The target is an L,D-TPase catalytic domain-containing protein from Bifidobacteriaceae, possibly one domain of it: MQVNVDLKKQRVYIYANNNLVYTMIVSSGMNNSTPKGDFRIGHRGYHFYNRTEGMGGDYWVGFIGAKYLFHSVPTRANFGDYIVEEAQKLGVPASHGCVRLSVPDANWFYTNIPDGTAVHIE

The starting design is an 89-residue minibinder: QKFEITLDEFLILFARYAAIASILAGYSEEEKKKALADFEKTLRKKYGEERGSYFFRLVKKAAKIRKDPLPSFSDDAEAEALLKEVLSA

Structure prediction before any mutation:
């Protein structure tokens, strides 16, 4: 498995054995806040909440510790309490560095992308 | 009337529609109607009244035709095939 993030296009491409198997429309960090380079998937969880932003996320998967994540469309405080208006932002930068996915795509990513998977962001 | 849409525009708008629809499973019918109406209103503001409504109808039709309800595709060829089917219907 290989994960490629194209920040210019706001796309995530998933490769299995060098074959493209999935293309996701995403929202990365505003103001070039999503780090570029090569990383590895390390941690994951069902839900987080950031009190400073007043937003959380489900199905999160970290690519730099627990600081930079792939995760669902933002939630309010609780798992599953999605902020529907934030889904209208998919395809343009909208976070503070994390990569937002639709809820089905976040669940798929969480379920199918193993720890240690290479992530390239450009 | 018909308007041109690029594959990139179609992909983004379909993903937004599908993402909204996937969240709404737990909502009341009124909330579902409002959220989708708000999305159409956003498209009308961005593209103009007629073009925005046309694009909304395209992605709504695409969602009805799509056998897999996921907002993403295996590749651009799959997405282009769906767009062609919607435009021909």
């Amino acid at each position: 498995m290989q994960v490629n993030v194209d920040l210019k296009k706001q796309r995530v491409y998933i490769y299995a054995n060098n074959n493209l198997v999935y293309t996701m429309i995403v929202s990365s960090g505003m103001n070039n806040s999503t780090p570029k380079g090569d990383f590895r998937i390390g941690h994951r969880g069902y839900h987080f909440y950031n009190r400073t932003e007043g937003m959380g996320g489900d199905y999160w998967v970290g690519f730099i510790g627990a600081k930079y994540l792939f995760h669902s469309v933002p939630t309010r405080a609780n798992f599953g309490d999605y902020i529907v208006e934030e889904a209208q932002k998919l395809g343009v930068p909208a976070s503070h560095g994390c990569v937002r996915l639709s809820v089905p795509d976040a669940n798929w990513f969480y379920t199918n992308i193993p720890d240690g998977t290479a992530v390239h962001i450009e | 009337q018909k308007f041109e849409i690029t594959l990139d525009e179609f992909l983004i708008l379909f993903a937004r529609y599908a993402a909204i629809a996937s969240i709404l499973a737990g909502y009341s019918e009124e909330e579902k109607k409002k959220a989708l109406a708000d999305f159409e209103k956003t498209l009308r503001k961005k593209y103009g009244e007629e073009r925005g409504s046309y694009f909304f109808r395209l992605v709504k039709k695409a969602a009805k035709i799509r056998k897999d309800p996921l907002p993403s595709f295996s590749d651009d060829a799959e997405a282009e095939a769906l767009l062609k089917e919607v435009l021909s219907a």

The binder's first helix lies across target I25, V84, Q88, L90 and P104, and its second helix also reaches Q88. A binder loop, around positions 70–74, follows the target strand containing Y22 and T23. All structures and binding changes here come from computer predictions, not measurements. Each mutant is built from and compared with the parent, the best design so far, and only an improvement replaces that parent.

## Mutant 1

S22→R changes a first-helix serine resting on target P104, and Y27→E replaces a loop tyrosine touching target Y82 and V84. If both are introduced, the predicted verdict for binding is severe impairment. The arginine still meets P104, but the glutamate has no stable partner. The lost tyrosine contacts or arginine's bulk could be responsible.

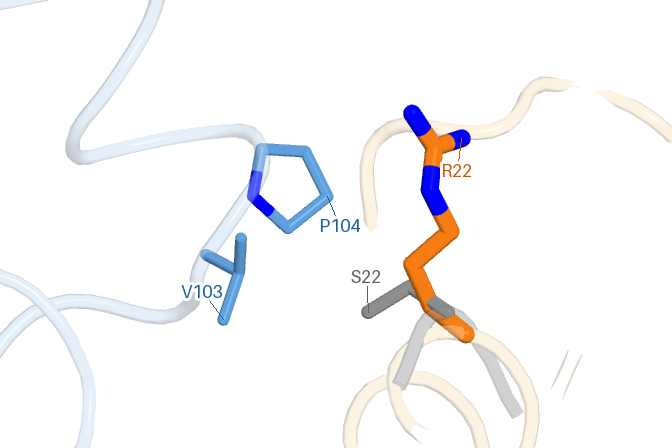
S22→R beside target V103 and P104, with the old side chain gray, the new one orange and target residues blue. In every panel, a dashed line is a polar contact in that particular model; the text follows the consensus of the predictions, so the two can differ.

## Mutant 2

F39→Y alters a second-helix ring lying against target Q88, while S74→K replaces a loop serine that skims the target strand. With these swaps, predicted binding improves, and this becomes the parent. Tyrosine keeps the Q88 contact, while lysine rests on target V21 and makes a backbone hydrogen bond with T23, possibly securing the loop.

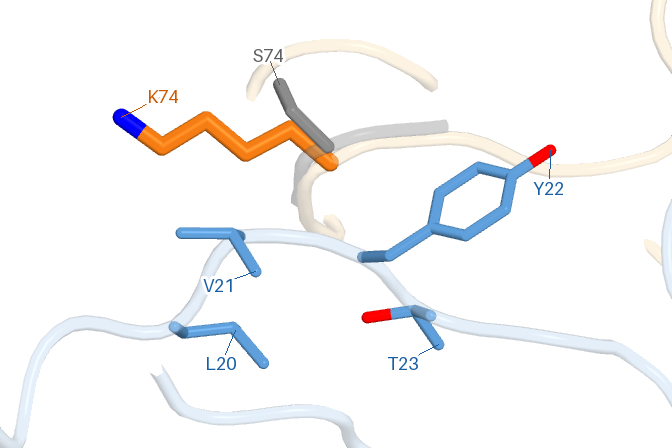
S74→K beside target L20, V21, Y22 and T23.

## Mutant 3

In the loop, L70→I changes a leucine grazing target Y22, and K74→P removes the lysine on target V21 and T23. Under these swaps, modelled binding is worse. Isoleucine reaches target P104, but binder P71 loses it. The backbone hydrogen bond at 74 also goes, perhaps because proline constrains the chain and lacks an amide hydrogen.

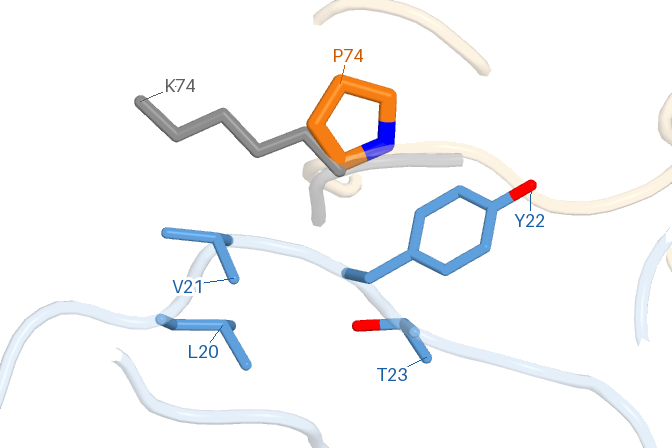
K74→P beside target L20, V21, Y22 and T23.

## Mutant 4

R16→Q shortens a first-helix residue hydrogen-bonded to the backbone of target Q88 and L90, and L70→Q replaces the leucine near target Y22. If both are introduced, the expected verdict is improvement, and both carry forward. Binder Q16 keeps arginine's contacts, suggesting that they need no positive charge. Binder Q70 adds a hydrogen bond to Y22. Either swap could supply the gain.

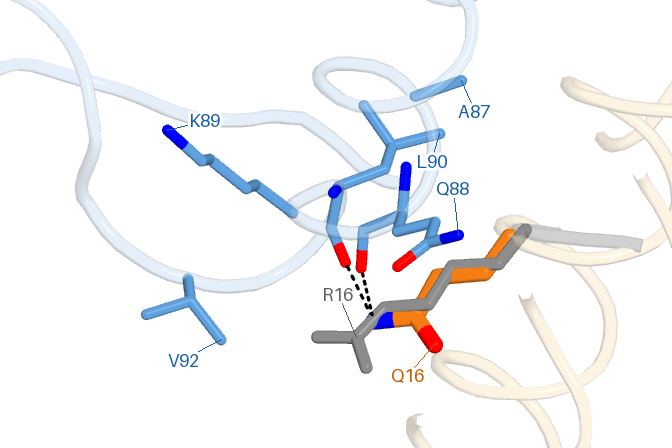
R16→Q beside target Q88, K89 and L90.

## Mutant 5

S72→Q enlarges a loop serine that touches target M24 and hydrogen-bonds to D105. D76→W removes a fourth-helix salt bridge to target R11. With this pair, predicted binding weakens sharply. Glutamine bonds to target Y22 and D105, and tryptophan lies on R11 and T23, but binder Q70, P71 and K74 all lose contacts. The added bulk may displace the loop.

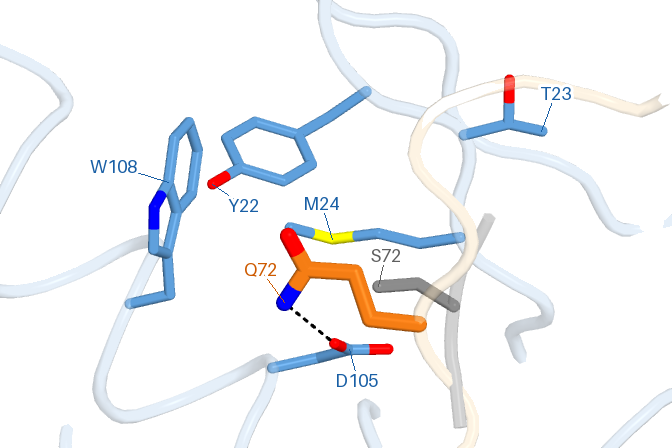
S72→Q beside target Y22, M24 and D105.

## Mutant 6

L11→R changes a first-helix leucine brushing target R11 and I25, and P71→L replaces the loop proline on target S102 and P104. Under these swaps, computed binding is essentially unaffected. The new arginine bonds to the backbone of target T23. Repulsion from target R11 and the lost proline contacts may cancel that gain.

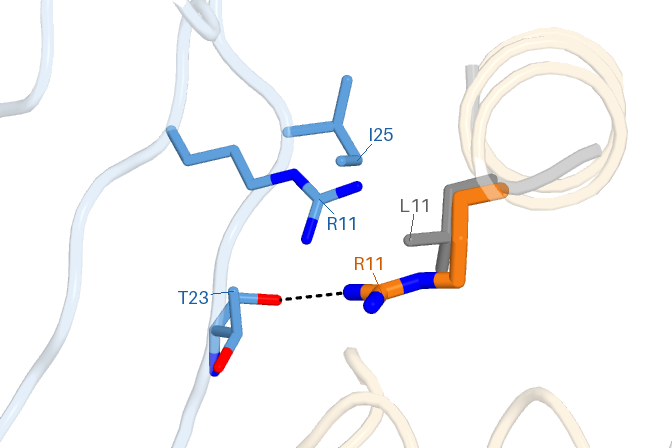
Binder L11→R beside target R11, T23 and I25.

## Mutant 7

Q16→R restores arginine against target Q88 and L90, and P71→A trims the proline on target S102 and P104. If both are introduced, the predicted verdict is impairment. Arginine makes the same contacts as glutamine, while alanine holds none steadily. Lost proline packing is a plausible cause, though the restored charge may also matter.

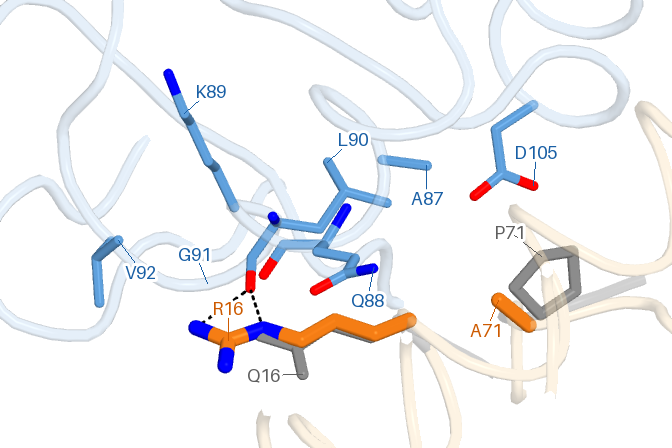
Q16→R and P71→A with target Q88, L90 and D105.

## Mutant 8

I12→L alters a first-helix residue skimming target I25, L90 and G91, and P71→W replaces the proline on target S102 and P104. With these swaps, modelled binding weakens. Leucine settles on G91, but tryptophan only grazes P104, and binder Q70 and S72 lose contacts. The large ring probably fits this loop poorly.

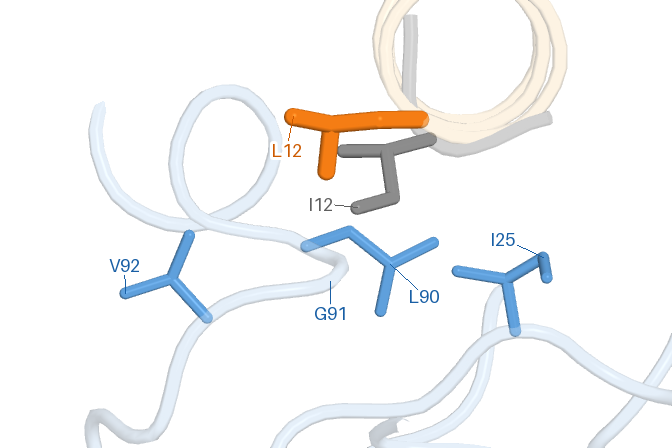
I12→L beside target I25, L90 and G91.

## Mutant 9

I23→F enlarges a first-helix residue nestled among target V73, Y82, V84 and V103, and Y39→M removes the ring on target Q88. Under this pair, predicted binding is far worse. Phenylalanine gains target A87 but loses V73, and methionine hardly reaches Q88. Both are hydrophobic, so shape seems to matter here.

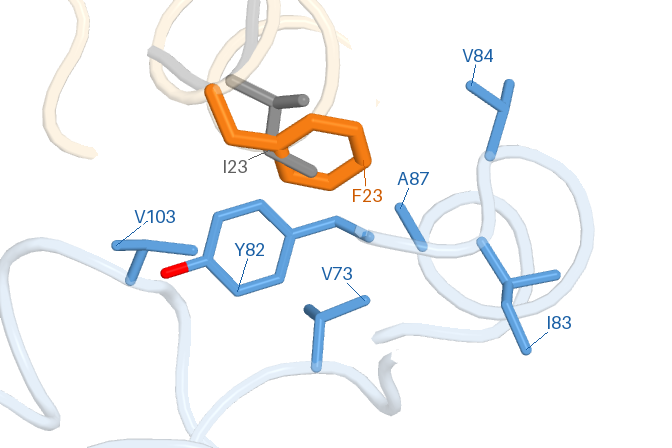
I23→F among target V73, Y82, V84, A87 and V103.

## Mutant 10

A19→R replaces a first-helix alanine just within reach of target A87, L90 and S102, and K74→I replaces the lysine on target V21 and T23. If both are introduced, the computed verdict is severe impairment. No reliable bound arrangement emerges, so contacts cannot explain the result. Arginine may simply be too large for the space.

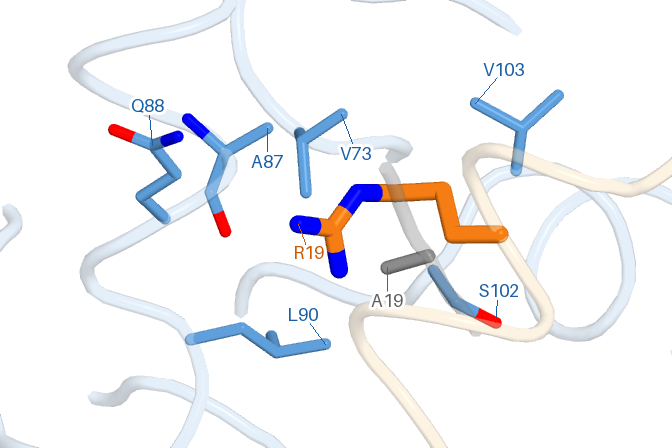
A19→R with target A87, L90 and S102.

## Mutant 11

A19→V modestly enlarges that same alanine, and Y39→A strips the ring from target Q88. With these swaps, predicted binding weakens greatly. Valine contacts target V73, A87, L90 and S102, yet binder Q16, S22 and I23 each lose a contact, and A39 scarcely meets Q88. Valine may wedge the helix away, compounding the loss of the ring.

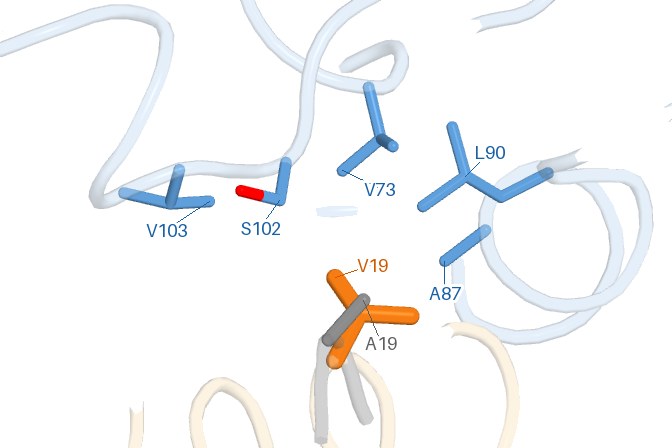
A19→V among target V73, A87, L90 and S102.

## Mutant 12

I23→Q puts a polar group where isoleucine meets target V73, Y82, V84 and V103, and Y27→T shrinks a tyrosine now only brushing V84. Under this pair, expected binding is far worse. Glutamine loses V84, and threonine makes no lasting contact. Burying an amide in a hydrophobic patch is a likely cost.

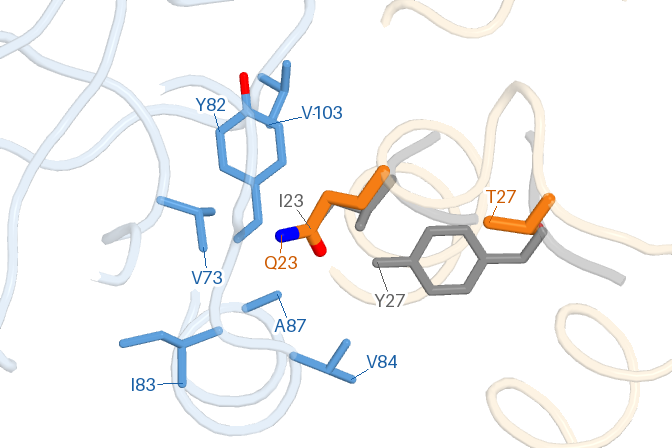
I23→Q and Y27→T with target V73, Y82, V84 and V103.

## Mutant 13

D8→N neutralizes the first-helix aspartate paired with target R11, and F73→L changes a loop residue bonded backbone to backbone with target T23. If both are introduced, the modelled verdict is impairment. The salt bridge becomes a hydrogen bond, and leucine loses the T23 bond. Either could hurt, and the ring may help position the backbone.

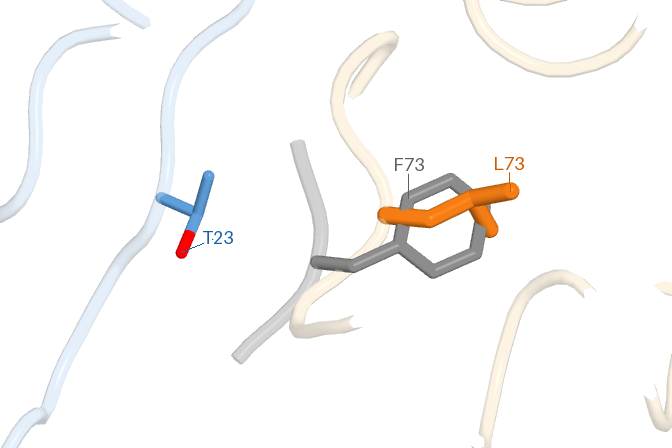
F73→L beside target T23.

## Mutant 14

S72→L removes the hydroxyl bonded to target D105, and F73→Y extends the residue paired with target T23. With these swaps, predicted binding weakens. Leucine lies against target Y22 and M24, while tyrosine keeps the backbone bond and reaches target I25. The added packing apparently cannot repay the hydrogen bonds lost at binder positions 72 and 70.

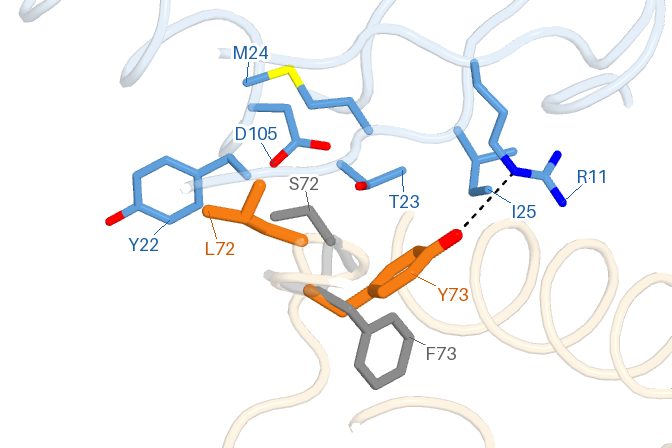
S72→L and F73→Y with target Y22, T23, M24, I25 and D105.

## Mutant 15

Y39→H changes the ring on target Q88, and P71→A again trims the proline on target S102 and P104. Under this pair, computed binding is about the same. Histidine keeps Q88, alanine makes only glancing contacts, and binder I20 gains target A87, perhaps compensating. The proline is evidently dispensable in some settings.

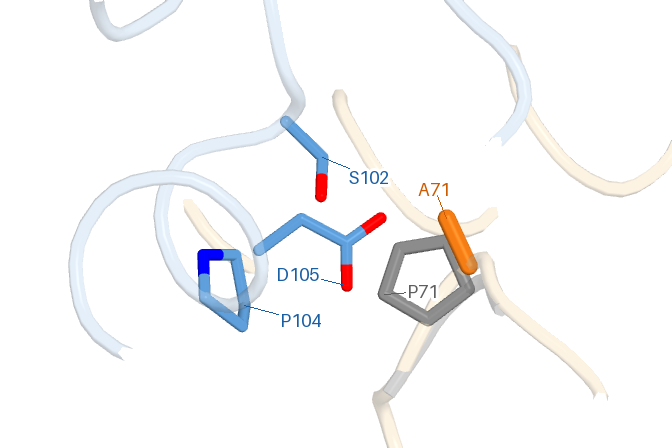
P71→A beside target S102, P104 and D105.

## Mutant 16

D8→L removes the charge facing target R11, and K74→E reverses the charge beside target V21 and T23. If both are introduced, the predicted verdict is severe impairment. Leucine finds no stable partner, and glutamate only skims the strand. Losing both anchors probably outweighs new packing by binder L11 and I12 on target I25.

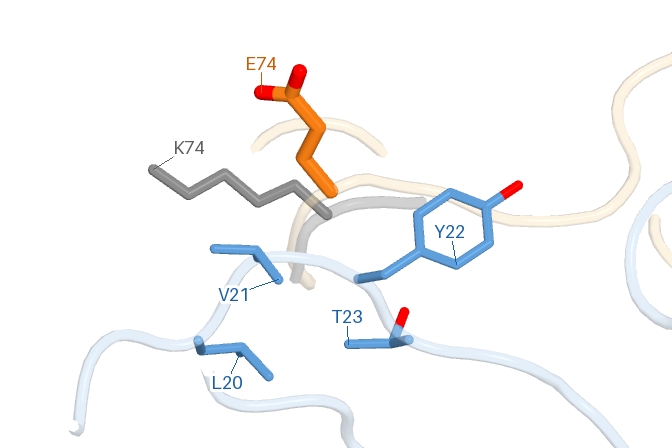
K74→E beside target L20, V21, Y22 and T23.

## Mutant 17

L11→M replaces the leucine grazing target R11 and I25, and Y27→K replaces the tyrosine grazing target V84. With these swaps, predicted binding improves, giving a new parent. Methionine settles onto I25, which its flexible, unbranched chain may reach more easily. Lysine has no steady contact, though an indirect contribution remains possible.

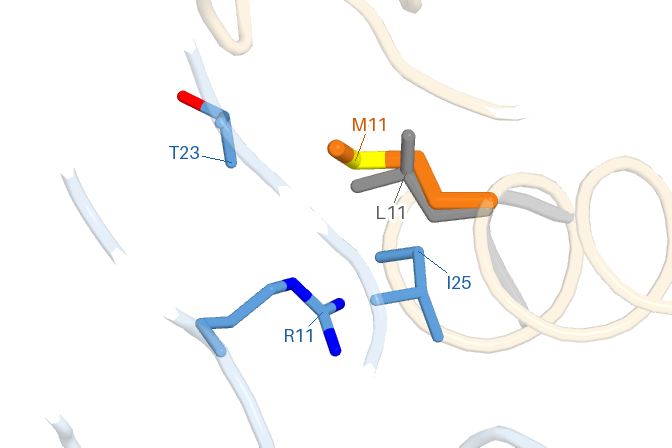
Binder L11→M beside target R11, T23 and I25.

## Mutant 18

A19→G removes the methyl near target A87, L90 and S102, and D38→Q changes a second-helix residue at the fringe of target Q88. Under this pair, modelled binding is essentially unaffected. Glycine brushes S102 and glutamine brushes Q88, so there is probably little interaction gained or lost.

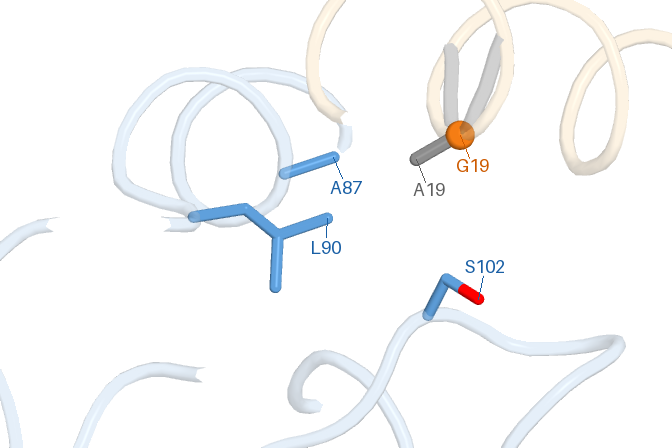
A19→G beside target A87, L90 and S102.

## Mutant 19

Y39→F and K74→S restore the starting residues where tyrosine meets target Q88 and lysine meets target V21 and T23. If both are introduced, the expected verdict is no appreciable change, so the parent stays. Phenylalanine keeps Q88, while serine only skims the strand. The contacts do not explain why undoing an earlier gain now costs so little.

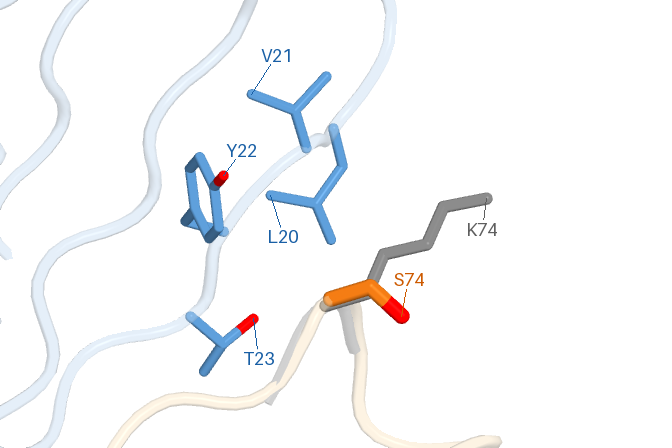
K74→S beside target L20, V21, Y22 and T23.

## What the predictions favor

Mutant 17 is the best overall, with predicted binding far better than the start and a confidently modelled interface. It carries L11→M, R16→Q, Y27→K, F39→Y, L70→Q and S74→K.

Its sequence is: QKFEITLDEFMILFAQYAAIASILAGKSEEEKKKALADYEKTLRKKYGEERGSYFFRLVKKAAKIRKDPQPSFKDDAEAEALLKEVLSA

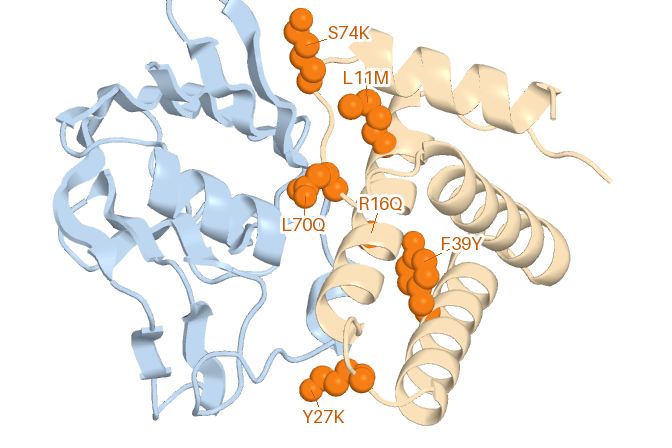
The final complex, with the target pale blue, the binder pale orange and side chains that differ from the start as orange spheres.

Because the swaps come in pairs, preferences at single positions are inferences. On the binder's first helix, the predictions favor an acid at 8 facing target R11, methionine at 11 on target I25, and glutamine at 16 for the backbone of target Q88 and L90. They favor a small residue at 19 and isoleucine at 23 for the hydrophobic patch of target V73, Y82, V84 and V103. On the second helix, they favor a ring at 39 against target Q88.

In the binder's loop, they favor serine at 72 bonding to target D105 and phenylalanine at 73 pairing with the backbone of target T23. Proline at 71 and lysine at 74 add packing, though each can sometimes give way to a small residue. The changes to avoid are those that accompany predicted losses: bulk at 19, 22 or 72, a polar or aromatic residue at 23, removal of the acid at 8 or 76, and proline, isoleucine or glutamate at 74.